# Side-chain changes in a minibinder against Mov34/MPN/PAD-1

The starting design is a 67-residue helical minibinder modelled against a Mov34/MPN/PAD-1 protein from Magnetospirillum. All structures and binding effects described here are computed, not measured.

Target sequence: MILVDRSDLTAVCTAAEAAFPAEGCGLLVGRGDRIVRVRQIIPAENMERERRNDRFELDPRARFAAERAVRGGPDRIVGHWHSHPNGSPSPSPADIARAFEPEMIWLIVAVTQDADDLPRAKPPRAFRLDARTGMAQPVPLRLYPAAP

Starting binder sequence: MLSDELDDLLVILYYAFMAIRRRGRGTRRAEKEFYEFYKEAKKVDTPSEIIKVFKKYQKKANELIKQ

Here is the predicted structure of the unmutated complex.
């Protein structure tokens, strides 16, 4: 199960819409094992954003800086989010094939256009992905703290 | 400033490995060396550590390019 702060999830959706028609992405910082609490979203540039809309490459400088920023504290990089401007709600075979980290949370944000061609993020979906096996398991995503 | 410039070394190697992988010569060795580079690059903090990782994997990337 993945717990995400309501404001962080809103920020992810907003960033996904703003990146359209390219894929948006960013890093997930948090803690836990069976229950992962996402405590921060770190922005990251998609290095493919001007080249193509069906792939992302998270800026390696952002990853290296984020690792140093969280080191020594209670949190770690637990995964990433990225958006699918084609509306797909799940990791693609290409995304899975390009994965190289053994265990990560993937937060996928499908983006579609409404009747006025404005990009709209759908509710994000969470997956546990193991690049060694190519297994992407959907997991429950819950808002934290819970709405009153 | 200095840590930013040293991170440029790690980024240069990152993209060197990406170019090797895109040439369709994505051998198991090239994929293994990239993964090991990336795992080490994520863990380094100090200029000395960054330079050690850069030198180690620059040599390995150059060997892969010559194949």
């Amino acid at each position: 199960m993945i717990l995400v702060d309501r404001s962080d999830l809103t920020a992810v959706c907003t960033a996904a819409e703003a990146a359209f028609p390219a894929e948006g992405c960013g890093l997930l910082v948090g803690r836990g094992d069976r229950i992962v609490r996402v405590r921060q979203i770190i922005p990251a540039e998609n290095m493919e954003r001007e080249r193509r809309n069906d792939r992302f490459e998270l800026d390696p400088r952002a990853r290296f800086a984020a690792e140093r920023a969280v080191r020594g504290g209670p949190d770690r990089i637990v995964g990433h989010w990225h958006s699918h401007p084609n509306g797909s709600p799940s990791p693609s075979p290409a995304d899975i094939a390009r994965a190289f980290e053994p265990e990560m949370i993937w937060l996928i944000v499908a983006v579609t256009q409404d009747a006025d061609d404005l990009p709209r993020a759908k509710p994000p979906r969470a997956f546990r992905l193991d690049a060694r096996t190519g297994m992407a398991q959907p997991v429950p995503l819950r808002l934290y703290p819970a709405a009153p | 400033m200095l840590s930013d410039e040293l991170d440029d070394l790690l980024v240069i190697l990152y993209y060197a490995f990406m170019a090797i992988r895109r040439r369709g010569r994505g051998t198991r060795r090239a994929e293994k060396e990239f993964y090991e580079f990336y795992k080490e690059a994520k863990k380094v903090d100090t200029p000395s550590e960054i330079i050690k990782v850069f030198k180690k994997y620059q040599k390995k990337a150059n060997e892969l390019i010559k194949q």

Two binder helices lie against the target. The first covers the target's P60 and F64 and forms salt bridges with its R61 and R68. The second also meets F64 and reaches a target loop carrying F100, E101 and P102. Each trial changes the parent sequence, meaning the best design up to that point.

## 1. Y35M and D45Y

The binder's Y35 rests on the target's P102, and its D45 forms a salt bridge with the target's R71. With Y35M and D45Y, predicted affinity falls far below that of the parent sequence. The variant has no reliable docking position. Losing the ring, the charge pair or both could be responsible.

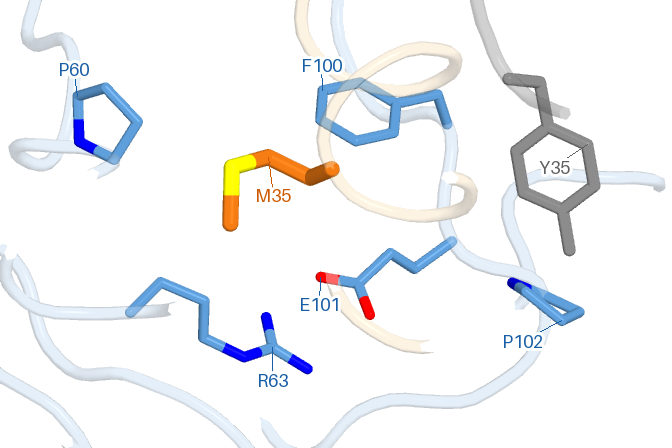
Y35M, overlaid on the parent's pose near the target's F100, E101 and P102, with the old side chain gray, the new one orange and target residues blue. These views use one predicted model apiece and draw its polar contacts as dashes; the discussion ignores those that don't recur across predictions.

## 2. D8E and L10E

The binder's D8 pairs with the target's R61, while L10 lies against the target's F64. In this model, D8E and L10E appear to leave the binder much worse at binding. No dependable pose emerges. D8E conserves charge, so placing a carboxylate beside the phenylalanine at binder position 10 is the likelier problem.

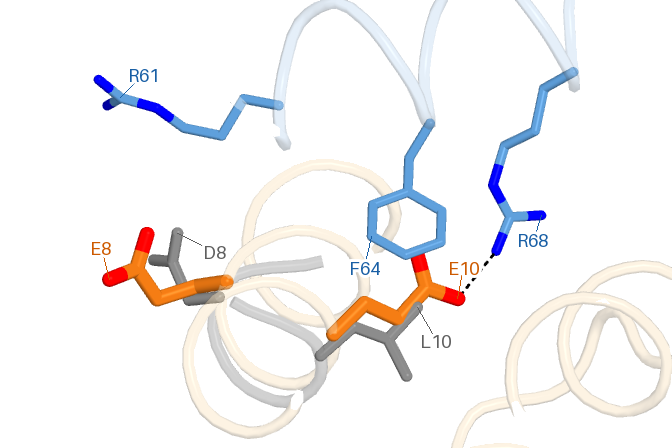
D8E and L10E with the target's R61, F64 and R68.

## 3. Y38R

The binder's Y38 touches the target's F64, F100 and E101. The Y38R variant's computed binding is far weaker than the parent's, and its placement is uncertain. Arginine probably cannot replace a broad ring between two phenylalanines, and it brings positive charge near the target's R63.

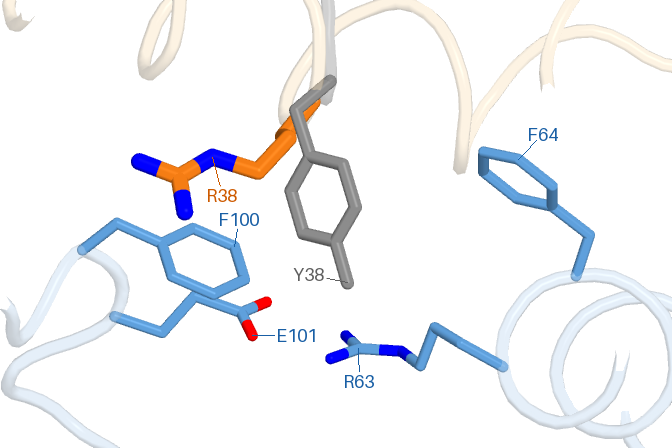
Y38R with the target's R63, F64, F100 and E101.

## 4. Y14K

The binder's Y14 hydrogen-bonds to the target's E57 and lies against both E57 and P60. Y14K is predicted to leave the binder less able to bind. The model cannot place it convincingly. Lysine could pair with glutamate, but presumably covers the proline less well than a ring does.

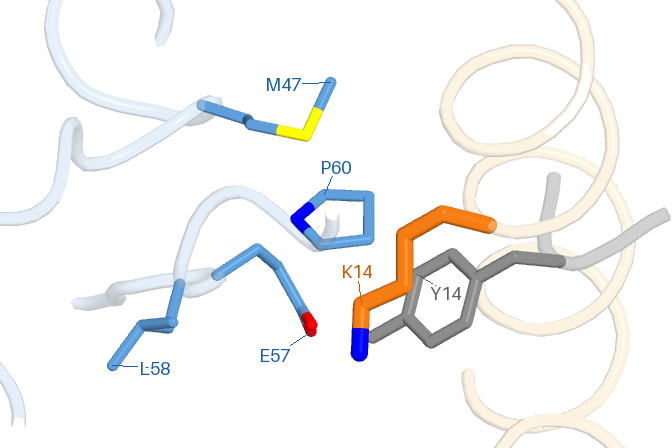
Y14K with the target's M47, E57, L58 and P60.

## 5. D7L and Y38L

The binder's D7 forms a salt bridge with the target's R68, and Y38 spans the target's F64 and F100. Predicted binding after D7L and Y38L is reduced, with no trustworthy pose. Together with Y38R, this suggests that position 38 needs its ring, although this pairing does not separate the two changes.

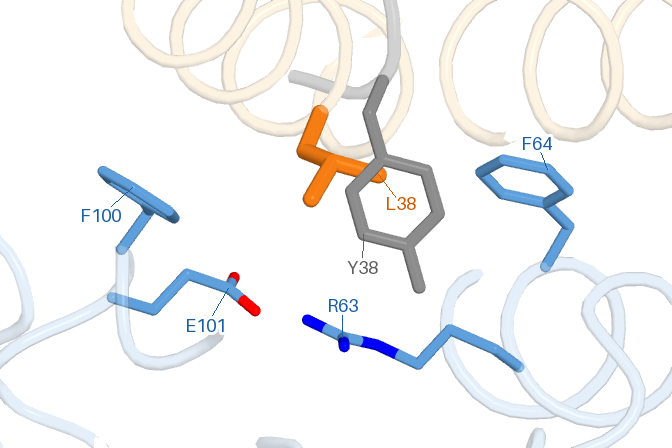
Y38L with the target's R63, F64, F100 and E101.

## 6. K32D

The binder's K32, on the second helix, has no persistent contact with the target. The K32D variant's modelled grip is tighter than before, and it becomes the parent sequence. D32 makes no lasting contact either, so contacts do not explain the gain. A less positive binder may suit this arginine-rich target surface.

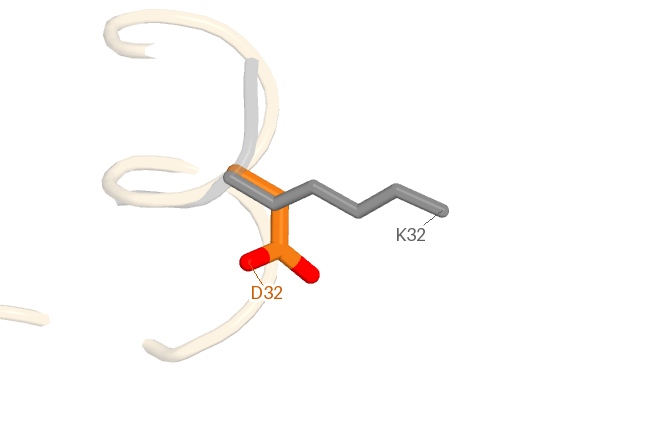
K32D, with no target residue close enough to be drawn.

## 7. Y14H and E31A

The binder's Y14 hydrogen-bonds to the target's E57 and covers P60, while the binder's E31 has no consistent partner. With Y14H and E31A, predicted affinity improves, and both are carried forward.

H14 keeps a ring on the target's P60, though the hydrogen bond is absent here, and A31 grazes the target's F100. The binder's R21 now engages the target's A97 backbone and R98, and its F37 reaches the target's F64. Smaller side chains may let the helices settle closer, but neither change can be credited alone.

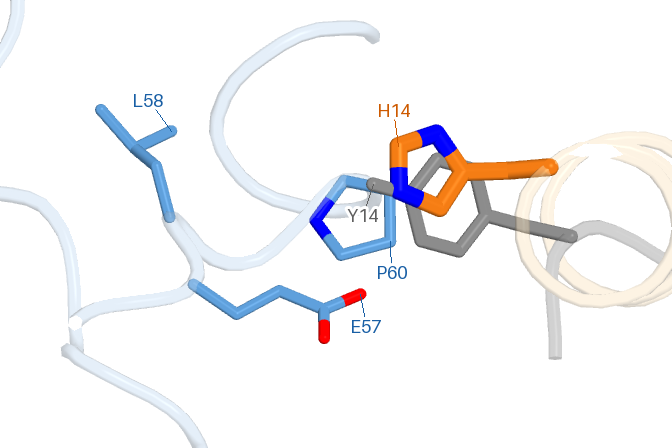
Y14H with the target's E57, L58 and P60.

## 8. K42I

The binder's K42 leans on the target's E67 and makes a backbone hydrogen bond with R71. In this model, K42I appears to make binding much worse. I42 keeps both contacts and adds the target's F64, while the binder's F37 loses F64. The branched side chain may disturb the packing in this particular parent.

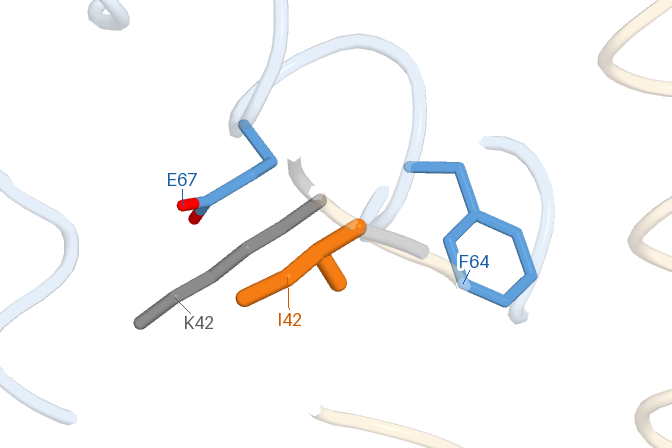
K42I with the target's F64 and E67.

## 9. R21H

The binder's R21 hydrogen-bonds to the backbone of the target's A97, R98 and A99, and rests against R98. Computed binding of the R21H variant is about on par with the parent's, so R21 stays. Histidine preserves these contacts, suggesting that hydrogen bonding matters more here than charge. Added contacts from the binder's M18, R22 and A31 bring no clear benefit.

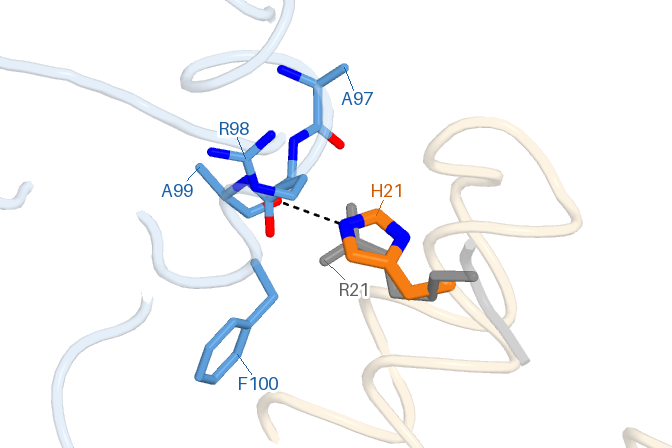
R21H with the target's A97, R98, A99 and F100.

## 10. R28K and R29I

The binder's R28 lies along the target's R132 and hydrogen-bonds to its backbone, whereas R29 has no regular partner. R28K and R29I are expected to leave the binder less able to bind. K28 only brushes the target's R132, and I29 makes no stable contact. The lost hydrogen bond is a plausible cause, though R29I may contribute.

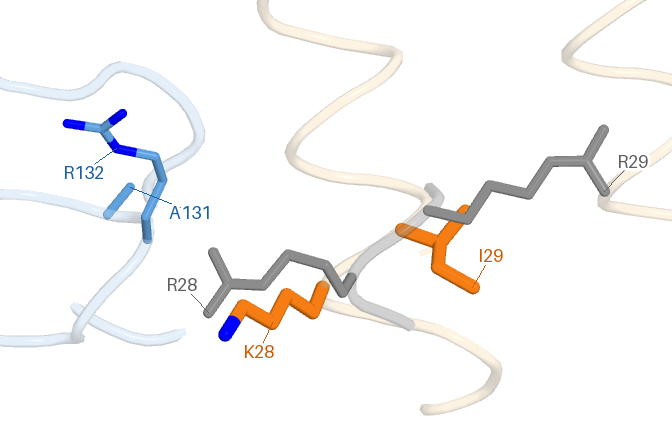
R28K and R29I with the target's A131 and R132.

## 11. Y35D

The binder's Y35 lies over the target's E101 and P102. Predicted binding after Y35D is sharply reduced. D35 only skims the target's F100, and the binder's R21 loses its hold on the target's R98 and A99. Aspartate probably leaves the proline uncovered and repels the glutamate. The earlier variant containing Y35M also lacked this ring.

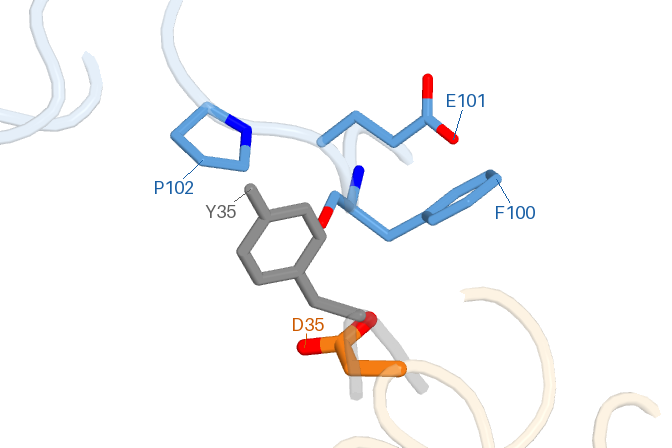
Y35D with the target's F100, E101 and P102.

## 12. D8I and F34W

The binder's D8 pairs with the target's R61, and F34 sits against the target's F100. With D8I and F34W, the modelled grip is far looser than before, and no convincing pose is found. Isoleucine cannot form the salt bridge and tryptophan may be too bulky; either could account for the drop.

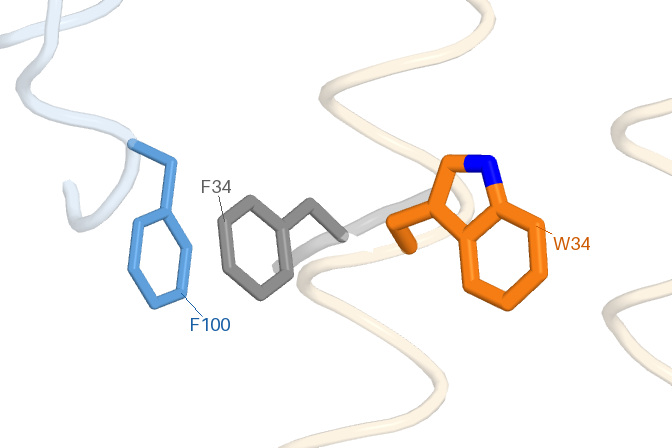
F34W with the target's F100.

## 13. A31I and K42T

The binder's A31 lightly touches the target's F100, and K42 meets the target's E67 and R71. With A31I and K42T, predicted affinity diminishes greatly. I31 presses more fully on F100, and T42 adds the target's F64, but the binder's V11 and F37 both lose F64. As in trial 8, a branched residue at position 42 may be displacing other contacts, though A31I could share the blame.

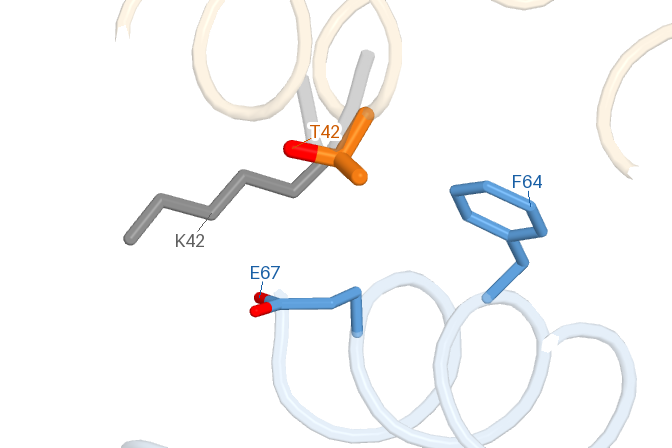
K42T with the target's F64 and E67.

## 14. D7L

The binder's D7 forms a salt bridge with the target's R68. In this model, D7L appears to leave the binder better at binding, and it joins the parent sequence.

L7 nestles against the target's R61 and F64, while the binder's V11 gives up F64. The target's R68 gains contact with the binder's L2 and backbone hydrogen bonds with its A41 and V44. Nonpolar cover and these new partners seem to outweigh the salt bridge. This points to Y38L as the liability in trial 5, although the parent differed there.

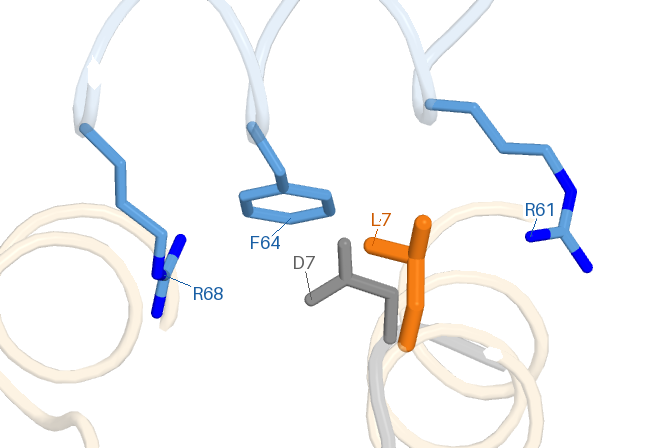
D7L with the target's R61, F64 and R68.

## 15. L2Q and L7R

The binder's L2 touches the target's R68, and L7 covers the target's R61 and F64. The variant with L2Q and L7R has far weaker computed binding than the parent. Q2 loses contact, and R7 sits against the like-charged R68, which loses its bonds to the binder's A41, V44 and D45. Repulsion and lost nonpolar cover probably outweigh the contacts gained by the binder's V11 and Y38.

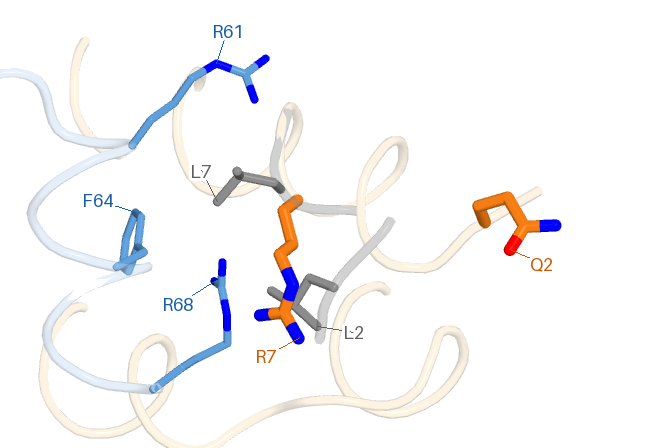
L2Q and L7R with the target's R61, F64 and R68.

## 16. L2A and R22M

The binder's L2 rests on the target's R68, while R22 sits near the target's like-charged R55 and R98. L2A and R22M are predicted to leave the binder less able to bind. A2 scarcely reaches R68, and M22 has no lasting contact. The binder's L7 loses the target's R61, and A41 loses its bond to R68, although V44 gains one to R71. Any relief from repulsion apparently fails to offset these losses.

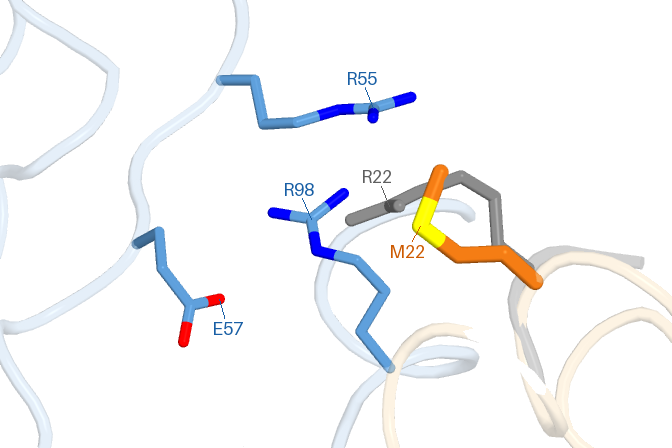
R22M with the target's R55, E57 and R98.

## 17. L2K and R22Q

In the parent, L2 contacts the target's R68, and R22 lies close to the target's R55 and R98. Predicted binding after L2K and R22Q is reduced. Neither new residue holds a target contact, and the binder's A41 again loses its bond to R68. Leucine at position 2 may help position that arginine, but it is never changed alone.

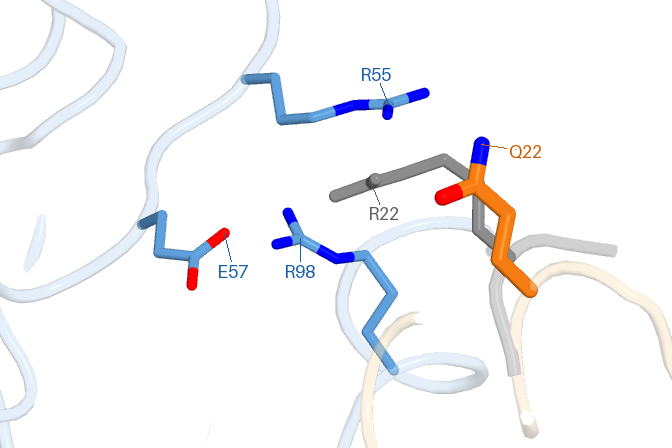
R22Q with the target's R55, E57 and R98.

## 18. F34M and K42I

The binder's F34 lies against the target's F100, and K42 contacts the target's E67 and R71. With F34M and K42I, the modelled grip is tighter than before, and both are kept.

M34 and I42 retain their predecessors' contacts, so these alone do not explain the gain. Unlike in trial 8, I42 stays off the target's F64 and the binder's F37 keeps it. Flexible methionine, the intervening D7L or both may let isoleucine fit.

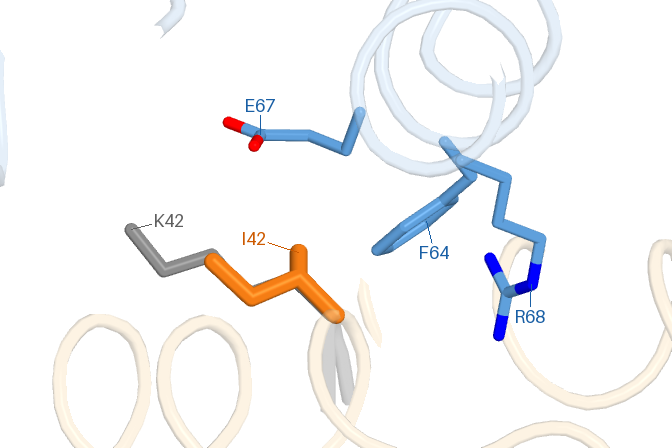
K42I with the target's F64, E67 and R68.

## What the predictions favor

The best design combines D7L, Y14H, E31A, K32D, F34M and K42I. It is predicted to bind far better than the starting design, through a confidently modelled interface.

Final binder sequence: MLSDELLDLLVILHYAFMAIRRRGRGTRRAADEMYEFYKEAIKVDTPSEIIKVFKKYQKKANELIKQ

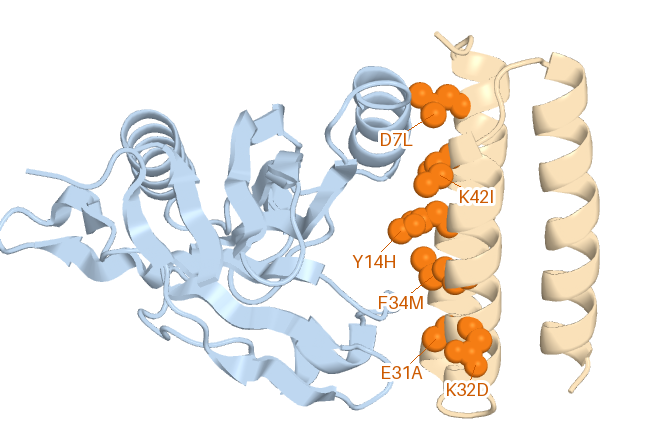
The final complex, with the target pale blue, the binder pale orange and side chains that differ from the start as orange spheres.

The predictions favor nonpolar cover of the target's F64, supplied by the binder's L7, L10, F37 and Y38. Along the target's F100–P102 loop, they favor tyrosines at binder positions 35 and 38, with A31 and M34 beside F100. A ring at binder position 14 suits the target's P60, and H14 also hydrogen-bonds to the target's E57 in the final model.

Polar contacts surround this core. The binder's D8 and D45 pair with the target's R61 and R71, while arginine or histidine at binder position 21 bonds to the target's A97–A99 backbone. The binder's R28 bonds to the target's R132 backbone, and L2, A41 and V44 engage the target's R68.

The predictions disfavor charged side chains against the target's F64, positive charge next to its R68, and loss of the rings at binder positions 14, 35 and 38. Added bulk beside the target's F100 is suspect, though tested only in paired changes. Isoleucine at binder position 42 is favored only in the design that also carries L7 and M34, so it should be judged together with the surrounding sequence.